The target is a DUF4176 domain-containing protein from Butyrivibrio, a member of a family whose function is not established. The binder is an antibody Fv, with a heavy chain (HC) and a light chain (LC). No binding was measured: every structure and every effect described here comes out of a prediction model.

Target sequence: MEKILPIGSVVKVKNLKKYMMIFGYLQSHGAHPDVCFDYVGVPYPEGNIDLRAHFGFQRSDIEQVVFEGYRDDDFEGIEKLFEIKDTYMKEKRKGEENQ

Starting design: VH: QVQLQESGPGLVKPSETLSLTCTVSGGSISSGGYDWGWIRQPPGKGLEWIGSILYNGSTLYNPSLKSRVTISVDTSKNQFSLKMNSMTAADTAVYYCARQVFNNWVEDDDEPEGGFDYWGQGTLVTVSS VL: QSALTQPPSVSGAPGQRVAISCTGSSANLESGFDLHWYQQLPRTAPKLLIYGDDKRASGVPDRFSGSQSGTSASLVITGLQPEDEADYFCQSYDLLLSADVFGTGTKVTVL

Here is the predicted structure of the unmutated complex.
Amino acid sequence: MEKILPIGSVVKVKNLKKYMMIFGYLQSHGAHPDVCFDYVGVPYPEGNIDLRAHFGFQRSDIEQVVFEGYRDDDFEGIEKLFEIKDTYMKEKRKGEENQ
Amino acid sequence: QVQLQESGPGLVKPSETLSLTCTVSGGSISSGGYDWGWIRQPPGKGLEWIGSILYNGSTLYNPSLKSRVTISVDTSKNQFSLKMNSMTAADTAVYYCARQVFNNWVEDDDEPEGGFDYWGQGTLVTVSS
Amino acid sequence: QSALTQPPSVSGAPGQRVAISCTGSSANLESGFDLHWYQQLPRTAPKLLIYGDDKRASGVPDRFSGSQSGTSASLVITGLQPEDEADYFCQSYDLLLSADVFGTGTKVTVL
Repeated sequence: MEKILPIGSVVKVKNLKKYMMIFGYLQSHGAHPDVCFDYVGVPYPEGNIDLRAHFGFQRSDIEQVVFEGYRDDDFEGIEKLFEIKDTYMKEKRKGEENQ
Repeated sequence: QVQLQESGPGLVKPSETLSLTCTVSGGSISSGGYDWGWIRQPPGKGLEWIGSILYNGSTLYNPSLKSRVTISVDTSKNQFSLKMNSMTAADTAVYYCARQVFNNWVEDDDEPEGGFDYWGQGTLVTVSS
Repeated sequence: QSALTQPPSVSGAPGQRVAISCTGSSANLESGFDLHWYQQLPRTAPKLLIYGDDKRASGVPDRFSGSQSGTSASLVITGLQPEDEADYFCQSYDLLLSADVFGTGTKVTVL
């Protein structure tokens, strides 16, 4: 299972021009209604100053982790949510394969 | 294919309020991935973005116009509208409505993200006594 | 004052190369949002020409190309033709203004 990054982590994401700070998880967008994105980021260093500057990406889109944010025992709940998503996506793919 | 058409008065008196409506056909205004904007062009001059209504219902306005502009949407009529208060002669321009691509997700880089991909024909609004 | 500055005009003979610059700031050309170019033929609405800094919109000939680096961008027309005579505008999103911004516009004249 790929390591889940805490909020406040700063990453370089493929095809995005700026470093992104992770500030959210597990979101969908109306343009991609069938996709659940692992992360929502905001541009570094500006942060969340603008409603349009929210970018969705997956763990596999990360090219570099520039800074890893704070984590403690409470972060285990986030890791469990990602385990649930990963299991759901695996079972969905098996169902589509048989159809 | 998406089409946009502006409608409203071509003549507005000074100090009065401009009201324009953009009717969208060939697609739903409530679909995700698009914002809906108003842009104007004074005769012989450049383009000025007035504001946009975002797919989630939030609005962004040009800071120089913000105090007198309201953009709204009527999803049941597939329309969005511009109101601009306190019109002056300097507001004489062609007014365009346009669809703006907005899908800030890294998965597809072939989209014109932030671009205005469909425009109305424009409507001339003259501010005169 | 526009946040994106373009030369007011450029000209060239048929077949020649012309380039249109678009100069901005880190807030609009290093914002993480793409830069787009529009062509406005006389008495018509603008049309998306180049998107994503360098991608041609559907139906745009390959003689049009775009590039962006730092706080500057360029639209290049090679093999200039009479029908390319138009106004050209760059456009991006400015993160500090929270506003879409259009360039000052460039009239291309074919001699």

Numbering runs sequentially along each chain, not by an antibody scheme. Binder residues carry HC or LC; residues without a chain label belong to the target.

The starting design sits over a patch centred on R52. HC D35 and LC D100 form salt bridges with it, HC Q100 hydrogen-bonds to it, and HC L54, L60 and F102 pack against it. The long HC CDR3 reaches further: W105 packs among H29, H32, F37, V40 and G56, V106 covers L16 and F57, and N104 bonds to the target backbone. On the light chain, F33 packs on R52, A53 and F55, Y93 and S98 bond to D50, L95 packs on E46 and D50, and D34 and D53 pair with K17. In each round, substitutions are made to the best design so far, called the template.

### Round 1: four sites, both chains

What happens when HC S52E (CDR2), HC V106A (CDR3), LC S31E and LC F33M (both CDR1) go in together?

Result: Predicted affinity is lower, and the template stays as it is. In the template, F33 packs on R52, A53 and F55, V106 packs on V13, K14, L16, F57 and D61, and the two serines make only light contact with R52 and K18. With all four substitutions, the model no longer settles on a reliable placement. Methionine lacks phenylalanine's aromatic ring, which may matter at F33, but the round cannot separate the four.

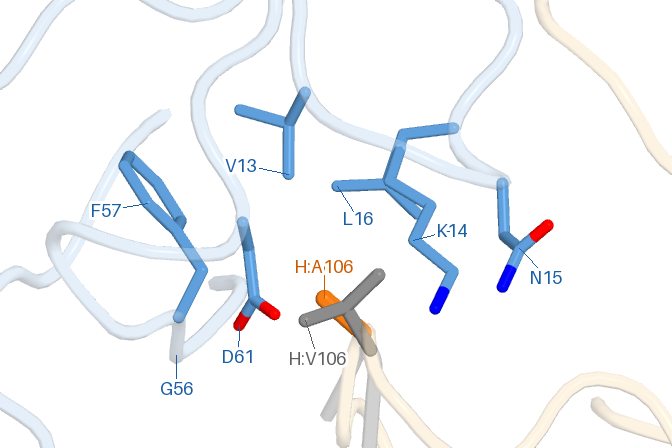
HC V106A with the old side chain in gray, the new one in orange, and target residues including V13, L16, F57 and D61 in blue. Throughout, dashed lines are the polar contacts of just the one model drawn; the text follows the consensus of the predictions, so the two can differ.

### Round 2: HC CDR2 and CDR3

Can HC L60 become aspartate (L60D) while HC N103 becomes valine (N103V)?

Result: The predicted effect is negative, so neither substitution is kept. L60 packs on R52, and N103 lightly touches H29, A31 and H32. An acid near R52 looks reasonable on charge alone, yet the variant has no dependable pose. The contacts do not explain why, or which change is responsible.

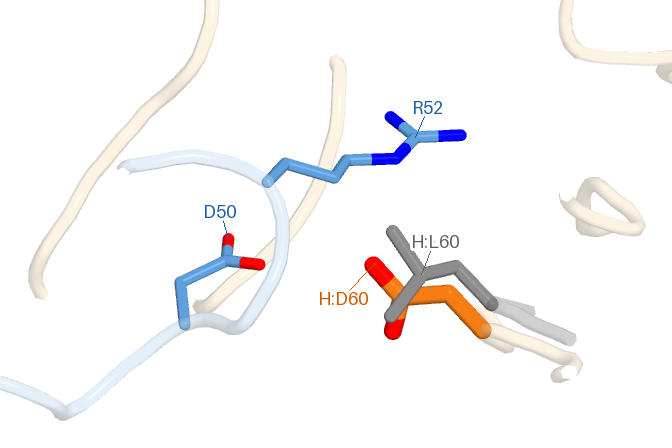
HC L60D beside target D50 and R52.

### Round 3: two light-chain sites

How does the design respond to LC F33Y in CDR1 plus LC L95D in CDR3?

Result: This is expected to be a much weaker binder, and the template is unchanged. L95 packs on E46 and D50, both acidic, so a likely reason is that aspartate places a third negative charge beside them. F33Y keeps the ring and adds a hydroxyl; its share of the loss is unknown. The binding pose is not confidently predicted.

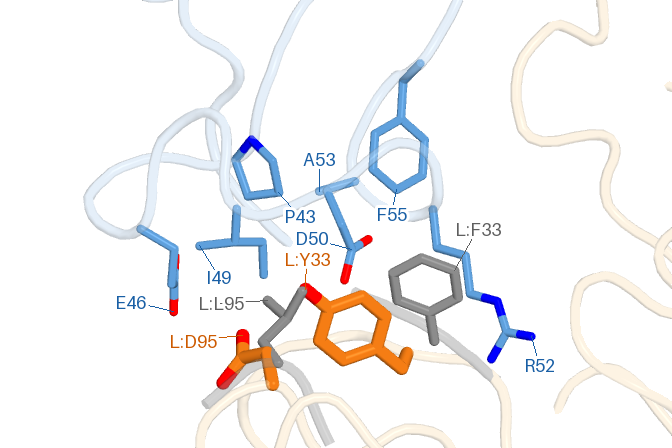
LC F33Y and L95D near target E46, D50, R52, A53 and F55.

### Round 4: larger side chains

What do HC D35Y (CDR1), HC Q100W and N103T (both CDR3) and LC F33W (CDR1) do as a set?

Result: The set is predicted to be harmful, and the template carries on. D35 forms a salt bridge with R52 and Q100 hydrogen-bonds to the same residue. Tyrosine carries no negative charge to replace aspartate's, which may contribute. The model finds no trustworthy placement for this variant, so the four effects stay entangled.

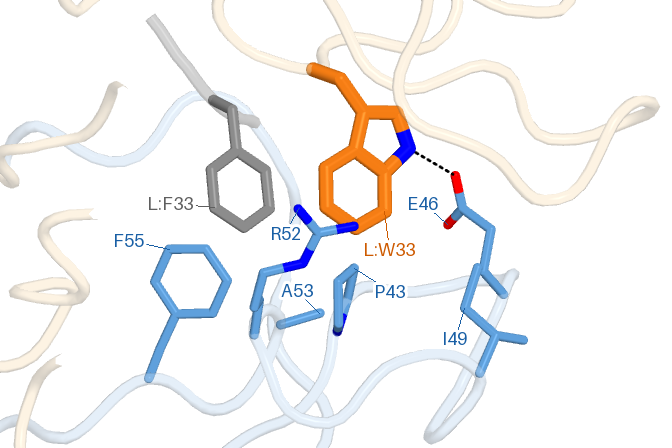
LC F33W near target P43, E46, I49, R52, A53 and F55.

### Round 5: two aromatics

Does the interface accept HC V106Y in CDR3 together with LC E30W in CDR1?

Result: The pair is predicted to be harmless, with no real change, so the template is not replaced. Y106 gives up valine's packing on V13, K14, L16, F57 and D61 and packs on H32 instead. W30 replaces a light touch on K18 with packing on K17 and a hydrogen bond from its own backbone to K18. HC Y55 and W105 also gain packing, on G30 and S28, and LC Q68 bonds to K17. Gains and losses may simply offset each other.

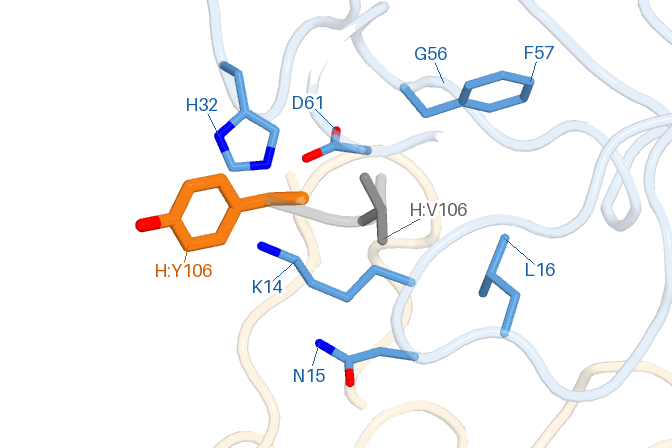
HC V106Y with target K14, L16, H32, F57 and D61.

### Round 6: a charge swap and a reshaped side chain

What follows from HC E107R and LC L95I, both in CDR3 loops?

Result: Predicted affinity is higher, and both substitutions enter the template. E107 only grazes V35; at R107 a hydrogen bond to N15 appears, but the residue's backbone makes it, not the new arginine side chain. I95 stays hydrophobic and packs on E46 and I49 rather than E46 and D50. LC E30 also gains a backbone hydrogen bond to K18. The round does not show which substitution deserves the credit.

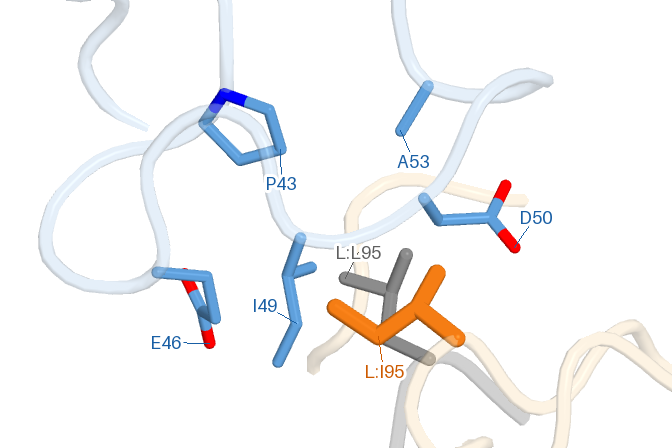
LC L95I among target P43, E46, I49, D50 and A53.

### Round 7: two charges in HC CDR3

Is there a benefit in making HC Q100 glutamate (Q100E) and HC V106 lysine (V106K)?

Result: The predicted effect is positive, and the template now carries both. Q100's hydrogen bond to R52 becomes a salt bridge from E100, a natural match of opposite charges and the likeliest help. K106 loses valine's packing on V13, L16 and F57 and its backbone bond with G56, keeping only light contacts. Nearby, W105 gains packing on S28, a backbone hydrogen bond to H32 and a side-chain bond to the backbone of H54. The two substitutions are not tested apart.

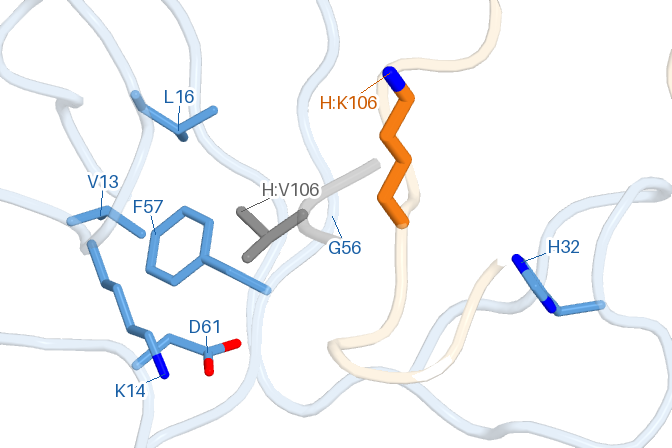
HC V106K with target V13, L16, H32, G56 and F57.

### Round 8: the HC tryptophan

Can HC W105 in CDR3 shrink to leucine (W105L) while LC G32 in CDR1 becomes asparagine (G32N)?

Result: The variant is expected to be a weaker binder, and the template holds. L105 still packs on H29, H32 and F37, but loses tryptophan's contacts with Q27, S28, V40, H54 and G56 and both hydrogen bonds. N32 does gain contacts, packing on L16, K18 and F55 and bonding to the backbone of K17 and K18. Leucine is smaller and has no polar group in its side chain, which probably outweighs that gain.

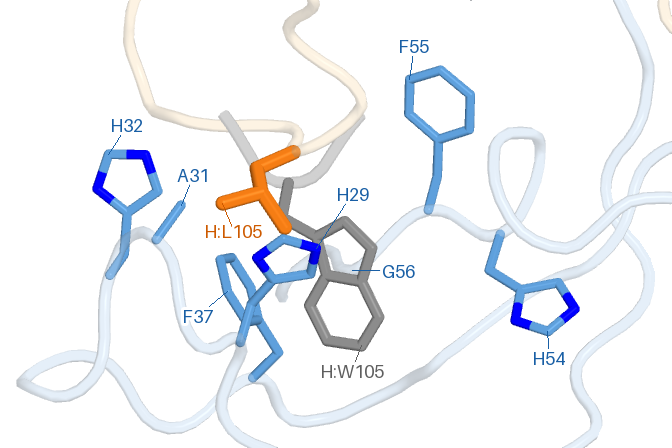
HC W105L with target H29, H32, F37, H54 and G56.

### Round 9: two neighbours of R52

What if HC L54 in CDR2 becomes glycine (L54G) and LC D100 in CDR3 becomes serine (D100S)?

Result: Predicted affinity is lower, and neither change is kept. Both original residues meet R52, L54 by packing and D100 through a salt bridge. G54 has no steady contact and S100 only a faint one. Serine has no charge to offer R52, a plausible part of the loss. HC Y55 also stops packing on H29, and HC W105 on S28.

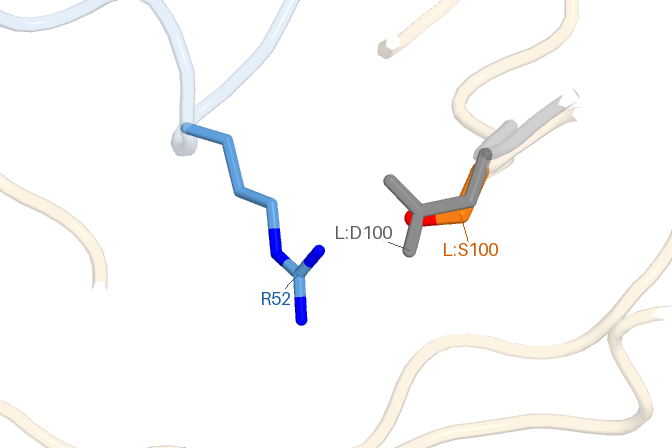
LC D100S facing target R52.

### Round 10: four smaller or simpler side chains

How does the design fare with HC S31G (CDR1), Y55S (CDR2) and F102T (CDR3), plus LC D53P (CDR2)?

Result: The set is predicted to be helpful, and all four substitutions join the template. Contacts mostly shrink: Y55 no longer packs on H29, F102 no longer packs on R52, and D53 loses its salt bridge with K17, as does LC D34. G31 lightly touches G30, and LC I95 gains packing on P43. The contacts do not explain the improvement, and no single substitution can claim it.

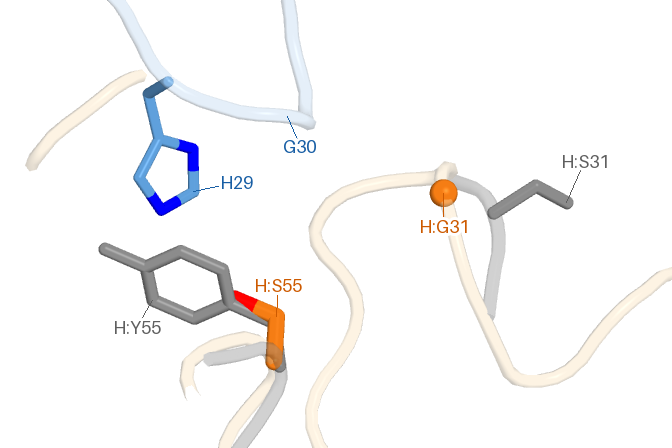
HC S31G and Y55S near target H29 and G30.

### Round 11: polar and charged replacements

What do HC G33K (CDR1), HC W105L (CDR3), LC F33Q (CDR1) and LC Y93D (CDR3) do together?

Result: The predicted effect is strongly negative, and the template is untouched. W105 and F33 supply much of the aromatic packing, while Y93 packs on D50 and R52 and hydrogen-bonds to D50. Aspartate at 93 would set negative charge against D50, one likely problem among several. The model gives no firm pose.

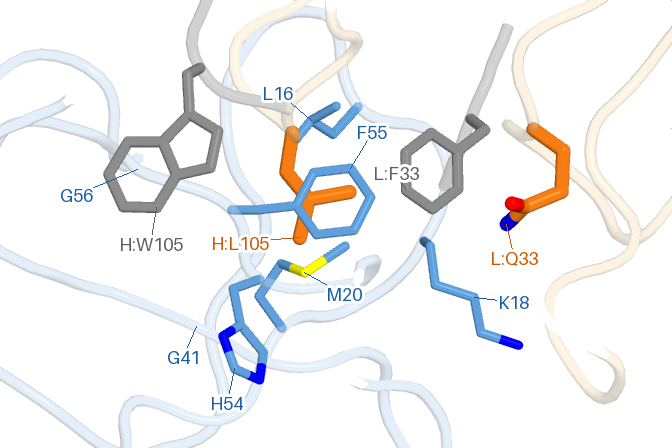
HC W105L and LC F33Q laid onto the earlier pose, with target residues including L16, K18, H54 and F55.

### Round 12: glycine in, glycine out

Can HC G33 in CDR1 become leucine (G33L) while HC N103 in CDR3 becomes glycine (N103G)?

Result: Predicted affinity is much lower, so the template stays. L33 actually gains packing on A31, while G103 loses light contacts with L16 and F55 and LC I95 stops packing on P43. These modest shifts do not account for so large a drop.

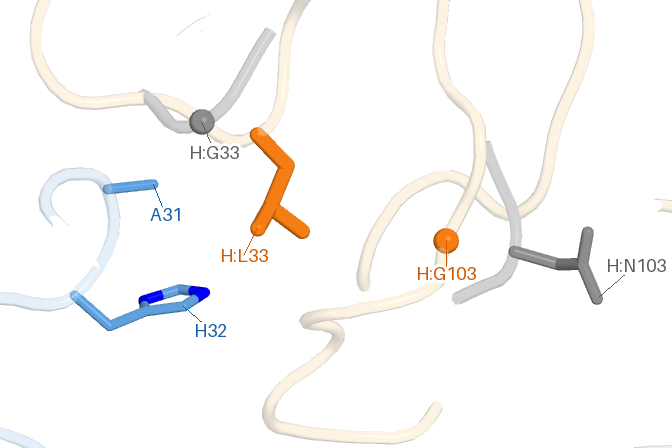
HC G33L and N103G, old binder laid onto the new pose, with target A31 and H32.

### Round 13: CDR1 and both CDR3 loops

What is the combined effect of HC G33I (CDR1), HC R107H and D108G (CDR3), and LC Y93N (CDR3)?

Result: This is expected to be a far weaker binder, and nothing is carried forward. I33 gains packing on H29, G30 and A31, and H107 keeps R107's packing on H32 and V35. But G108 loses D108's salt bridge with K14 and bond to N15, and N93 loses Y93's contacts with D50. HC D35 also loses its bridge to R52. Missing charge pairs are a reasonable explanation, though the substitutions are not separated.

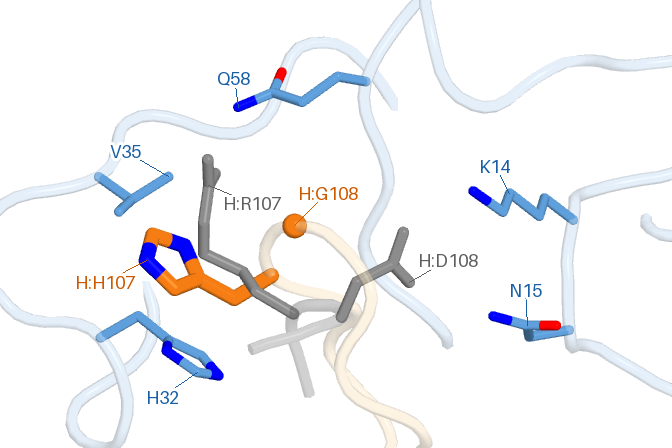
HC R107H and D108G with target K14, N15, H32 and V35.

### Round 14: two polar residues in HC CDR3

Do hydrophobic side chains work at HC E100 (E100M) and HC N104 (N104L)?

Result: The pair is predicted to be very harmful, and the template remains. E100 forms a salt bridge with R52; N104's side chain bonds to the backbone of R52 and H54. Methionine has no charge and leucine no polar group, so neither can replace those interactions. No convincing pose emerges.

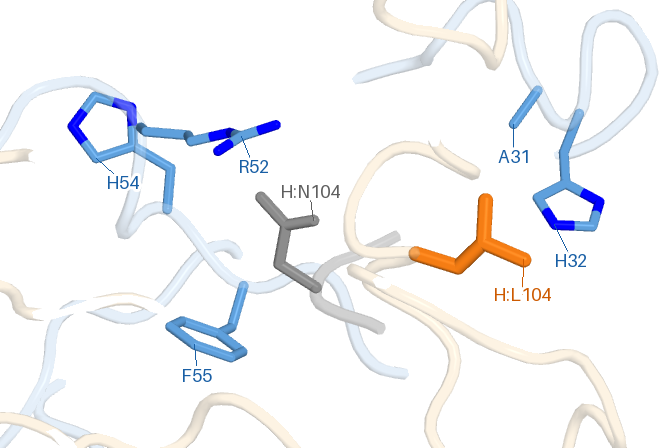
HC N104L laid onto the earlier pose, with target H32, R52, H54 and F55.

### Round 15: an acid and a leucine

What if HC W105 becomes glutamate (W105E) and LC S98 becomes leucine (S98L), both in CDR3?

Result: Predicted affinity falls sharply, and neither is adopted. W105 packs on H29, F37, V40, H54 and G56, and S98 hydrogen-bonds to D50. Glutamate swaps a broad aromatic surface for a charge, and leucine cannot form serine's side-chain bond; either may hurt. The variant's placement is uncertain.

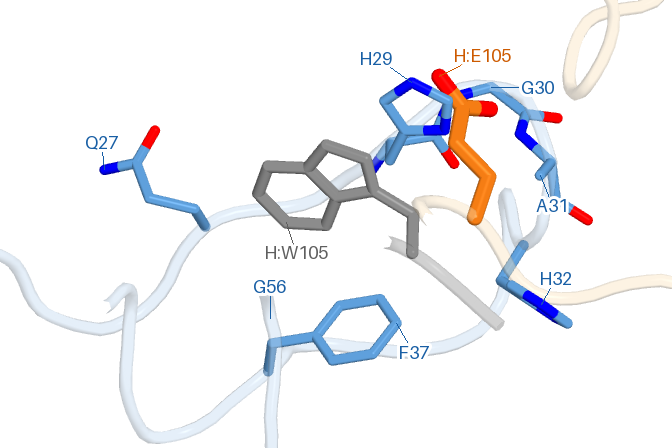
HC W105E laid onto the earlier pose, with target H29, H32, F37 and G56.

### Round 16: two polar substitutions on HC

How do HC G33Q in CDR1 and HC R107T in CDR3 behave together?

Result: The predicted effect is close to nil, so the template is not replaced. Q33 packs on A31, and neighbouring HC G32 gains a backbone bond with A31. T107 keeps packing on H32 but trades V35 for F37. The similar amount of contact fits the flat outcome.

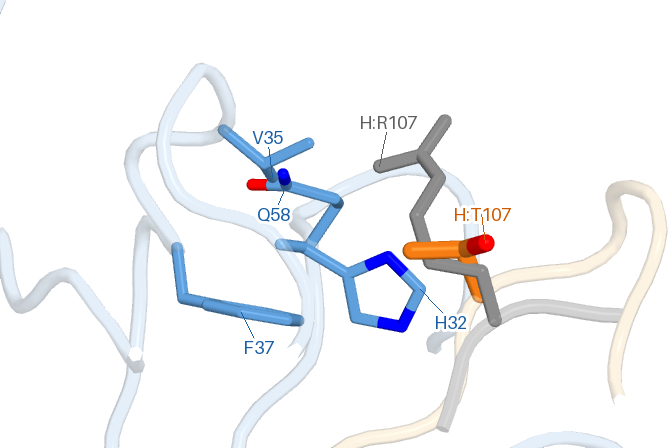
HC R107T with target H32, V35 and F37.

### Round 17: charge removal and a proline

What happens with HC G33R and D35T (CDR1), HC D108M (CDR3) and LC E30P (CDR1)?

Result: The set is expected to be a much weaker binder, and the template stands. D35 pairs with R52 and D108 with K14, while E30 bonds to K18 through its backbone. Threonine and methionine are uncharged, so losing both pairings probably contributes. The pose is unreliable, and the round isolates nothing.

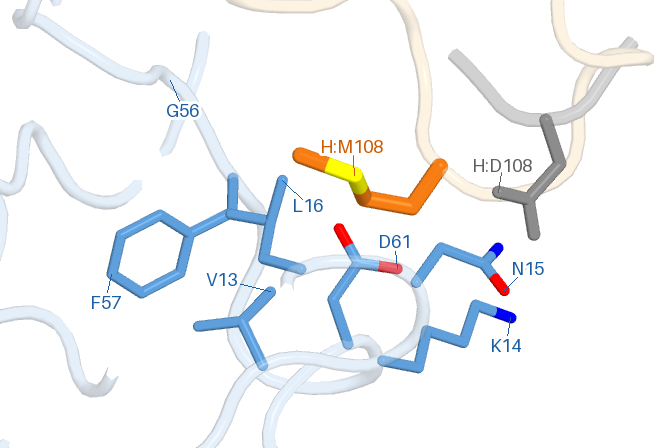
HC D108M with target K14, N15, L16, F57 and D61.

### Round 18: LC CDR3 and HC G33

Can the template take HC G33L (CDR1) with LC Y93W, S98N and D100N (all CDR3)?

Result: The predicted effect is strongly negative, and all four are dropped. Y93 and S98 hydrogen-bond to D50, and D100 forms a salt bridge with R52. Asparagine at 100 is neutral, so a lost charge pair is one plausible cause. Again the model reaches no confident placement.

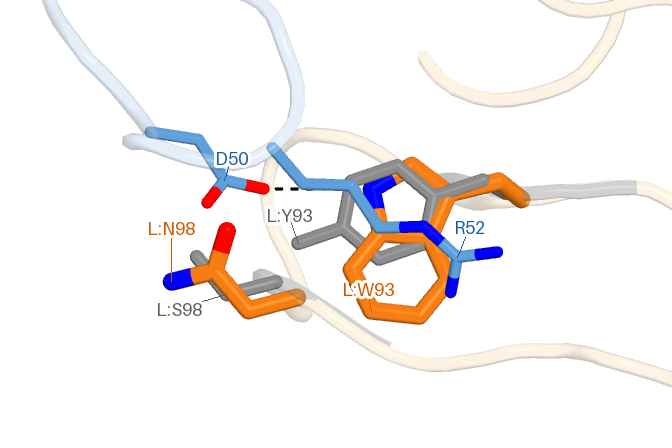
LC Y93W and S98N near target D50 and R52.

### The final design

The best design is the template from round 10, carrying the substitutions of rounds 6, 7 and 10. It is predicted to be a far stronger binder than the start, with moderate confidence in its interface.

Final design: VH: QVQLQESGPGLVKPSETLSLTCTVSGGSISGGGYDWGWIRQPPGKGLEWIGSILSNGSTLYNPSLKSRVTISVDTSKNQFSLKMNSMTAADTAVYYCAREVTNNWKRDDDEPEGGFDYWGQGTLVTVSS VL: QSALTQPPSVSGAPGQRVAISCTGSSANLESGFDLHWYQQLPRTAPKLLIYGPDKRASGVPDRFSGSQSGTSASLVITGLQPEDEADYFCQSYDILLSADVFGTGTKVTVL

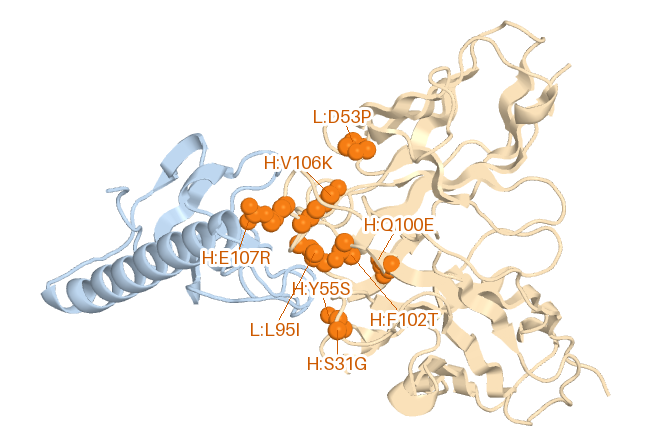
The whole final complex, target pale blue and binder pale orange, with side chains that differ from the start as orange spheres.

### What this target wants from a binder

The predictions favor negative charge around R52: HC D35, HC E100 and LC D100 all pair with it, and every round that neutralises one of them does worse. HC D108 plays a similar part opposite K14.

They favor a large aromatic at HC W105, where both leucine and glutamate accompany losses, and phenylalanine at LC F33, where methionine, tyrosine, tryptophan and glutamine all do. HC N104 appears to need its polar side chain for the target backbone. Near D50, keep LC Y93 and S98, and keep LC 95 hydrophobic; acids at LC 93 or 95 are poor bets beside D50 and E46.

Some positions look more forgiving. HC V106 is replaced by tyrosine without predicted cost and by lysine in a round that improves. HC 107 accepts arginine or threonine. HC G33 is riskier: glutamine is harmless, but lysine, leucine, isoleucine and arginine all appear in rounds that fail badly.

Nearly all these lessons come from substitutions made together, so treat them as leanings. Round 10 adds a last caution: a design can be predicted to improve while its listed contacts shrink.